# Shaping a minibinder against a YbjN domain protein

A glutamine on one of the target's helices offers both a hydrogen-bonding amide and a stem to pack against. Nearby lie hydrophobic side chains, polar strands and several loops. The target is a YbjN domain-containing protein from Oscillatoriales, possibly a single domain of it, and its partner is an 86-residue helical minibinder. All structures here are modelled, and every effect on binding is a prediction rather than a measurement.

Target sequence: MNYENKKDSDAFKILKQFLYEEGWEPEIIEDKKACRLNCNLENISVVLYTRILSDLDQFIVYVTSSISVPKEQLNIAAEYLHRVNYGLRVASFEMNYEDGEVRCKGCIDFEGDVLSKIYIRNIIYLVLKTADYYFPGLAIVLQELKTIDEVIAELQA

Starting binder: MKRKYGRRVSKSLLREVIRLIGEKNDLDDDEIEYIEREVFSRSDDDYVDASDINDVAFEYREDPKIANLVIVIPIVAAKEQEEEER

Predicted starting complex, target first:
Amino acid sequence: MNYENKKDSDAFKILKQFLYEEGWEPEIIEDKKACRLNCNLENISVVLYTRILSDLDQFIVYVTSSISVPKEQLNIAAEYLHRVNYGLRVASFEMNYEDGEVRCKGCIDFEGDVLSKIYIRNIIYLVLKTADYYFPGLAIVLQELKTIDEVIAELQA
Amino acid sequence: MKRKYGRRVSKSLLREVIRLIGEKNDLDDDEIEYIEREVFSRSDDDYVDASDINDVAFEYREDPKIANLVIVIPIVAAKEQEEEER
């Protein structure tokens, strides 16, 4: 008998099963209960990183793109991301000011319950969809092809 | 396994857009030609999947100037293609 926490073991097994059922071949990081894979979305390619935090009964989803914000553009990127975040409910964007990495995040606290495959599916696809919708606008702003106001207006149309 | 998504964009429009954005970013002719070859090599016909161009940007992720430039190429080209097809 495996002495691992049965509830946490089930959640990670369900996560892996979901990813394989979607036809993906994730890199499995067993000691962290994490899965990592590259996804080609409609508008951008991203890395999907998912993890079960066993001690906390949390499921975390991070989506990152190839965008790295140059030091001199950190404030303009922060404004774009902040204005985007105001309209988001489940997913949110974060930026590391030290290296300019931007990620889209979602998290589920499933303490006291079972992390179902439906919840896993819902949050993974919501974070992916959110990243795909808003990352392209960030790239456009950083290339100075449109202002933040112009990009936000187009996203709201 | 990756899924291929997105619009297919003509190589003729991609060539125009790559040069325009490359010159805006002060790339020389050799750099522009290099990016063009990286993008066009992803397809054997006159069109390139936007998802393959996004992969080029991802492969250049260690160089933010180039990666941030390549990400916008399919976005701009696809918009021009849609306007021409109207």

Each step makes substitutions in the baseline, the best design so far, and is compared with it.

## 1. L69D

For L69D, the model expects binding to fall sharply. Binder L69, in helix 4, only grazes target Q143, yet the variant has no reliable bound arrangement. A carboxylate in place of leucine may disturb the packing of this helix.

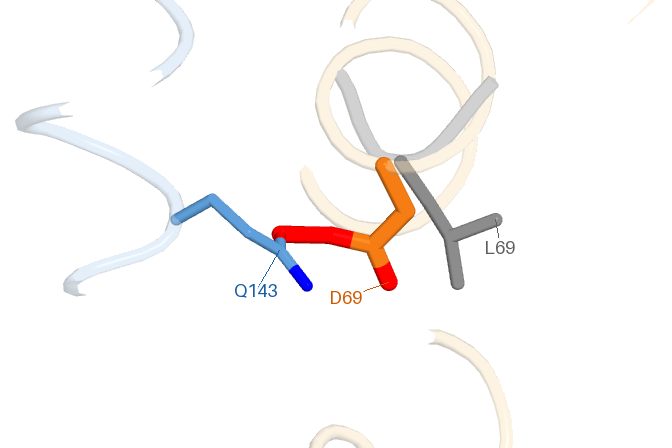
L69D beside target Q143, with the old side chain gray, the new one orange and target residues blue. Each close-up shows one of several predicted models, with close polar atoms joined by dashes; only those that persist from model to model count as bonds in the text.

## 2. N54Q

Incorporating N54Q is predicted to leave affinity about the same. In binder helix 3, N54 hydrogen-bonds to the backbone of target N43 and rests on I44 and S45. The longer glutamine keeps only I44, and binder F58 loses target S66. These contacts appear dispensable, and the baseline stands.

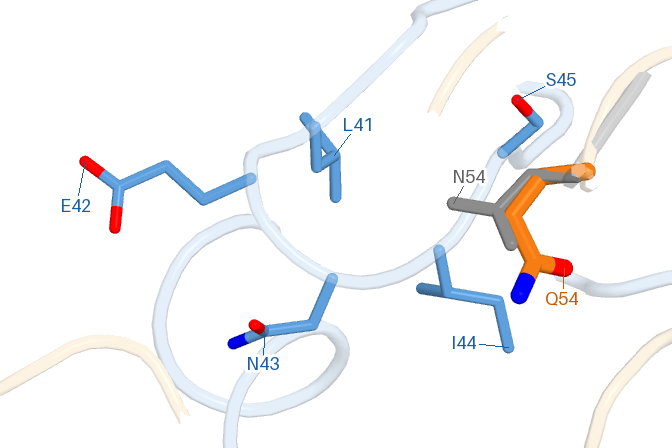
N54Q with target residues L41 to S45.

## 3. I21F+A67D

The predicted consequence of I21F+A67D is a large loss of binding. Binder I21 in helix 1 brushes target Q143, while A67 in helix 4 brushes target S66. The variant cannot be placed with confidence. Either the bulky ring or the new charge could be responsible.

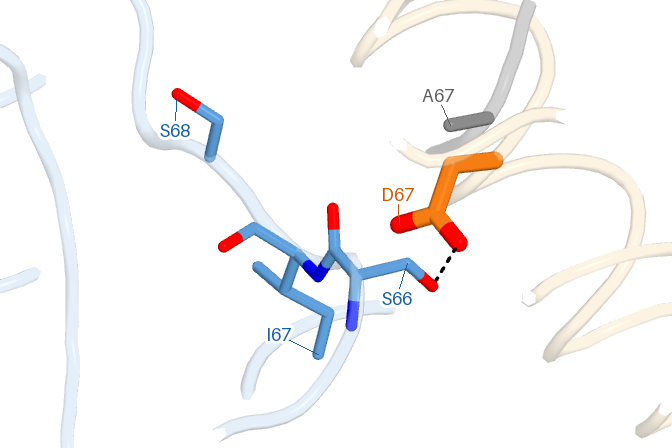
A67D with target S66, I67 and S68.

## 4. R61D+V72E

With R61D+V72E, modelled binding drops steeply, and no dependable complex emerges. The binder's loop residue R61 lies against target S66, and V72 in helix 4 nestles among target A139, I140, Q143 and L145. Burying glutamate in that largely hydrophobic patch is a plausible cause, although the charge reversal at 61 may contribute.

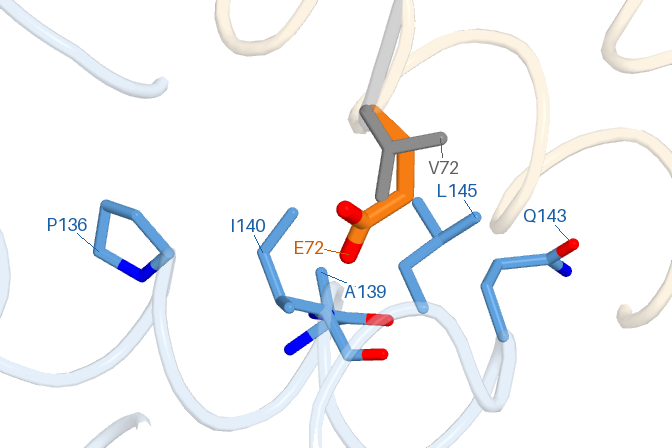
V72E overlaid on the baseline pose, with target P136, A139, I140, Q143 and L145.

## 5. N68S

Introducing N68S is expected to reduce affinity greatly. Binder N68, in helix 4, hydrogen-bonds to the backbone of target S68. Serine is also polar but probably too short to make that bond, and the variant's placement becomes uncertain.

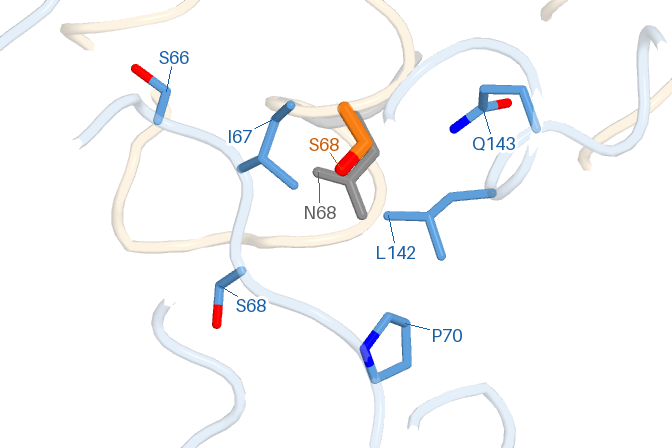
N68S with target S66, I67, S68, P70, L142 and Q143.

## 6. K24S+A67P

For K24S+A67P, the prediction is much weaker binding, with no well-defined complex. Serine removes the long side chain that binder helix 1 lays against target E144 and L145. Proline replaces an alanine that scarcely meets target S66 and may distort helix 4. The two effects cannot be separated.

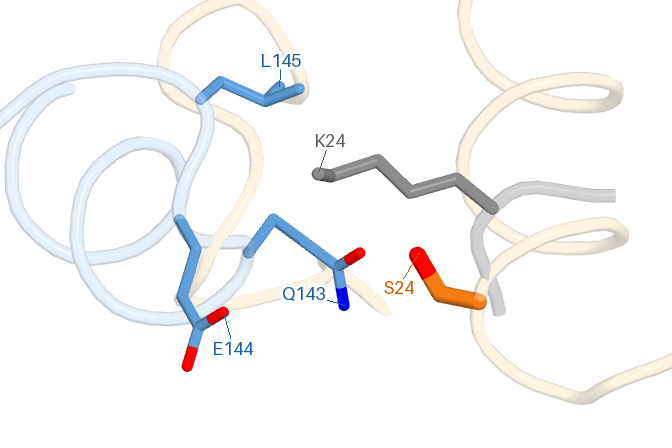
K24S overlaid on the baseline pose, with target Q143, E144 and L145.

## 7. M1Q

The model expects binding to fall sharply with M1Q. The binder's first residue has no persistent target contact, yet exchanging its hydrophobic side chain for an amide leaves no credible docking. The contacts do not explain this result.

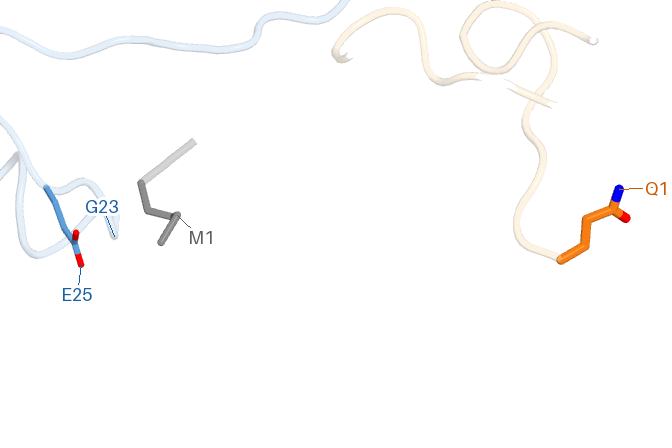
M1Q overlaid on the baseline pose, near target G23 and E25.

## 8. Y5T+R61K

Incorporating Y5T+R61K is predicted to boost affinity. Binder Y5 skims target N40 and R61 rests on target S66, whereas neither new loop residue touches the target steadily. Elsewhere, binder F58 gains contact with target S45 and V46, and binder M1 with target W24. The smaller side chains may let the binder settle differently, though neither can be credited alone. Both enter the baseline.

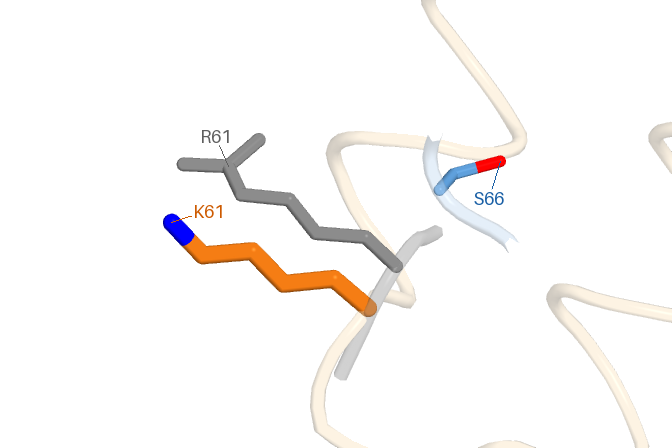
R61K beside target S66.

## 9. N25R

N25R brings a gain in computed binding and is carried forward. In binder helix 1, arginine preserves the asparagine's hydrogen bond to target Q143, packs along Q143 and E144, and forms a salt bridge with E144. Its reach and positive charge appear to outweigh binder K24's lost contact with E144.

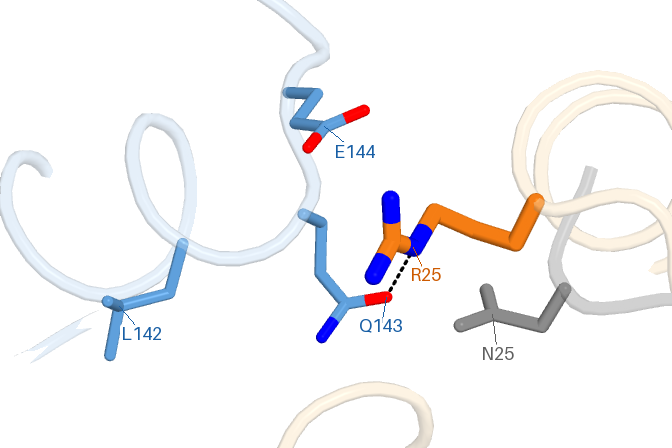
N25R with target L142, Q143 and E144.

## 10. S51D

For S51D, the model expects binding to rise, and the substitution is kept. In the current baseline, S51 of binder helix 3 only just reaches target N40, while aspartate packs against it. Binder R7 also gains a hydrogen bond to the backbone of target E42. The acidic side chain may help organize the binder's basic N-terminal loop.

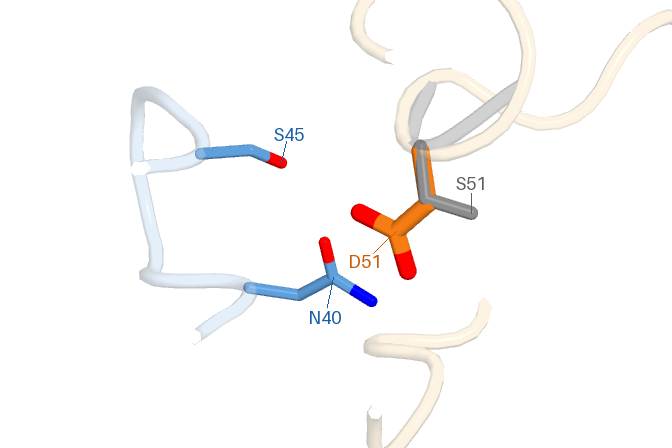
S51D with target N40 and S45.

## 11. R3E+A57Q

Adding R3E+A57Q is predicted to weaken binding severely, leaving no trustworthy pose. Binder R3, in the N-terminal loop, lightly touches target N40, and A57 in helix 3 lightly touches target S66. Glutamate may be repelled by nearby acidic target residues, or glutamine may crowd the interface.

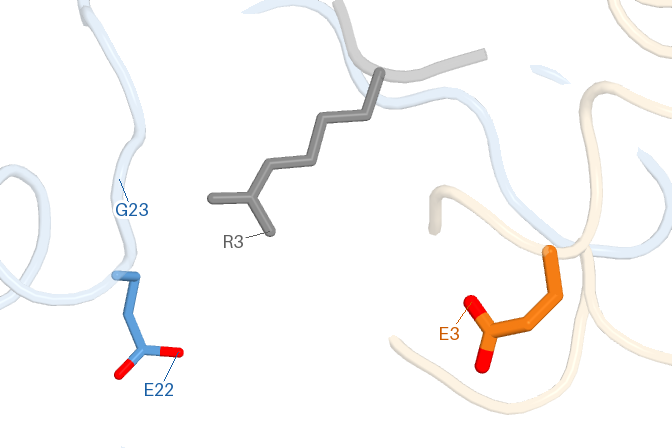
R3E overlaid on the baseline pose, near target E22 and G23.

## 12. K4R+Y34F

The modelled effect of K4R+Y34F is stronger binding, and both substitutions join the baseline. Binder loop position 4 stays positive and still only grazes target N40. Position 34, in helix 2, loses a hydroxyl and has no steady target contact before or after. The contacts leave the gain unexplained.

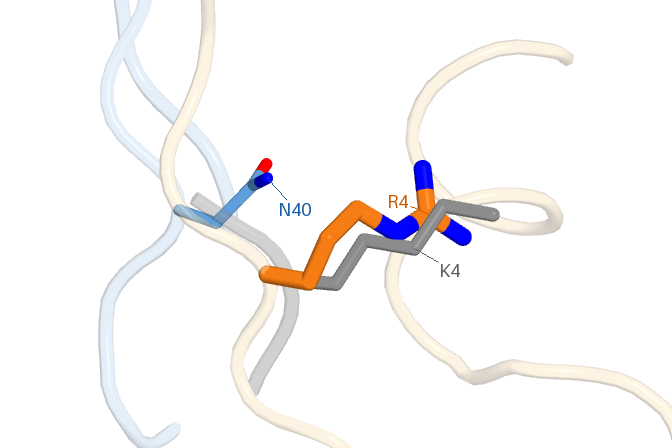
K4R beside target N40.

## 13. V72I

With V72I, binding is expected to fall. Isoleucine meets the same target residues as valine: A139, I140, Q143 and L145. Binder N54 gains target I44, but binder N68 loses a backbone hydrogen bond with target Q143, and binder I75 leaves target I140. The extra carbon seems to push helix 4 out of its close fit, so valine stays.

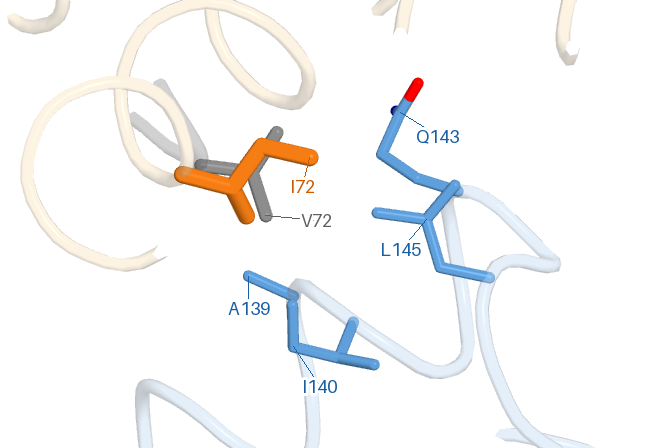
V72I with target A139, I140, Q143 and L145.

## 14. K2S

Incorporating K2S leaves predicted affinity essentially unchanged. Binder K2, in the N-terminal loop, packs on target N38 and N40. Serine keeps the N38 contact and hydrogen-bonds to N40, apparently an even exchange. The baseline retains lysine.

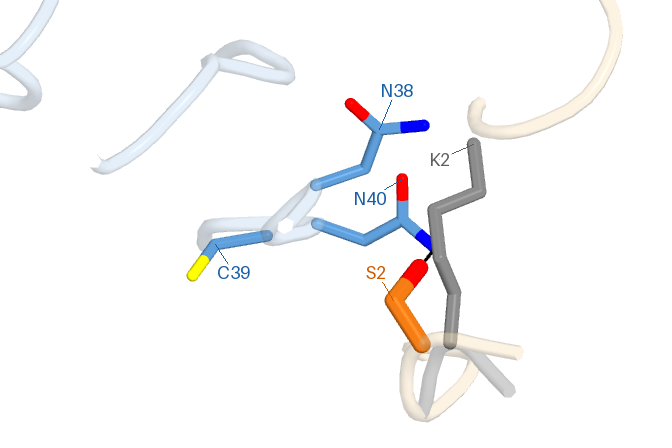
K2S with target N38, C39 and N40.

## 15. R25W+F58Y

For R25W+F58Y, the computed outcome is weaker binding, and neither substitution is adopted. Tryptophan in binder helix 1 keeps the hydrogen bond to target Q143 and the packing on Q143 and E144, but forfeits the salt bridge. Tyrosine in helix 3 keeps the phenylalanine's packing and adds hydrogen bonds to the backbone of target S45, V47 and T64.

Neighbouring contacts also shift: binder I21 gains target L145, binder K24 trades L145 for E144, and binder I71 trades I44 for S66. Binder N68 again loses its bond with Q143. The lost interactions may outweigh the new ones, but neither substitution is tested alone.

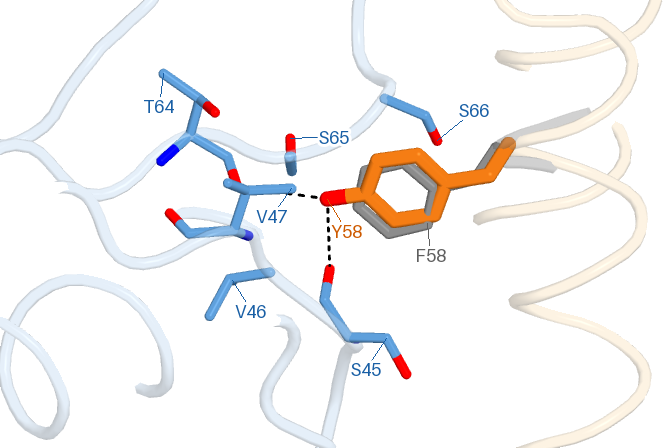
F58Y with target S45, V46, V47, T64, S65 and S66.

## What the target wants

The best design comes from step 12 and carries K4R+Y5T+N25R+Y34F+S51D+R61K. It is predicted to bind far better than the start, through a confidently modelled interface.

Final binder: MKRRTGRRVSKSLLREVIRLIGEKRDLDDDEIEFIEREVFSRSDDDYVDADDINDVAFEYKEDPKIANLVIVIPIVAAKEQEEEER

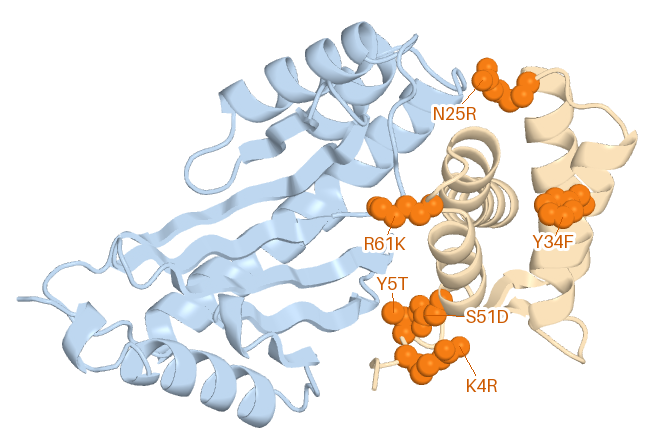
The final complex, with the target pale blue, the binder pale orange and side chains that differ from the start as orange spheres.

The predictions favor a closely fitted binder helix 4. Valine at 72 suits the target patch of A139, I140, Q143 and L145, flanked by binder I71 on target I44 and I67, and binder I75 on target P136 and I140. Asparagine at 68 supplies the reach to bond with the backbone of target S68.

Around this core, the models favor a long, positive side chain at binder position 25 for target Q143 and E144, and aspartate at 51 against target N40. The aromatic ring of binder F58 covers target S45 to V47, S65 and S66. Binder positions 2 and 54 tolerate the polar alternatives tried.

The predictions disfavor enlarging binder V72, shortening N68, placing aspartate at 69 and replacing M1 with glutamine. Acidic residues at binder positions 3, 61, 67 and 72 also warrant caution, although each is tested only alongside another substitution.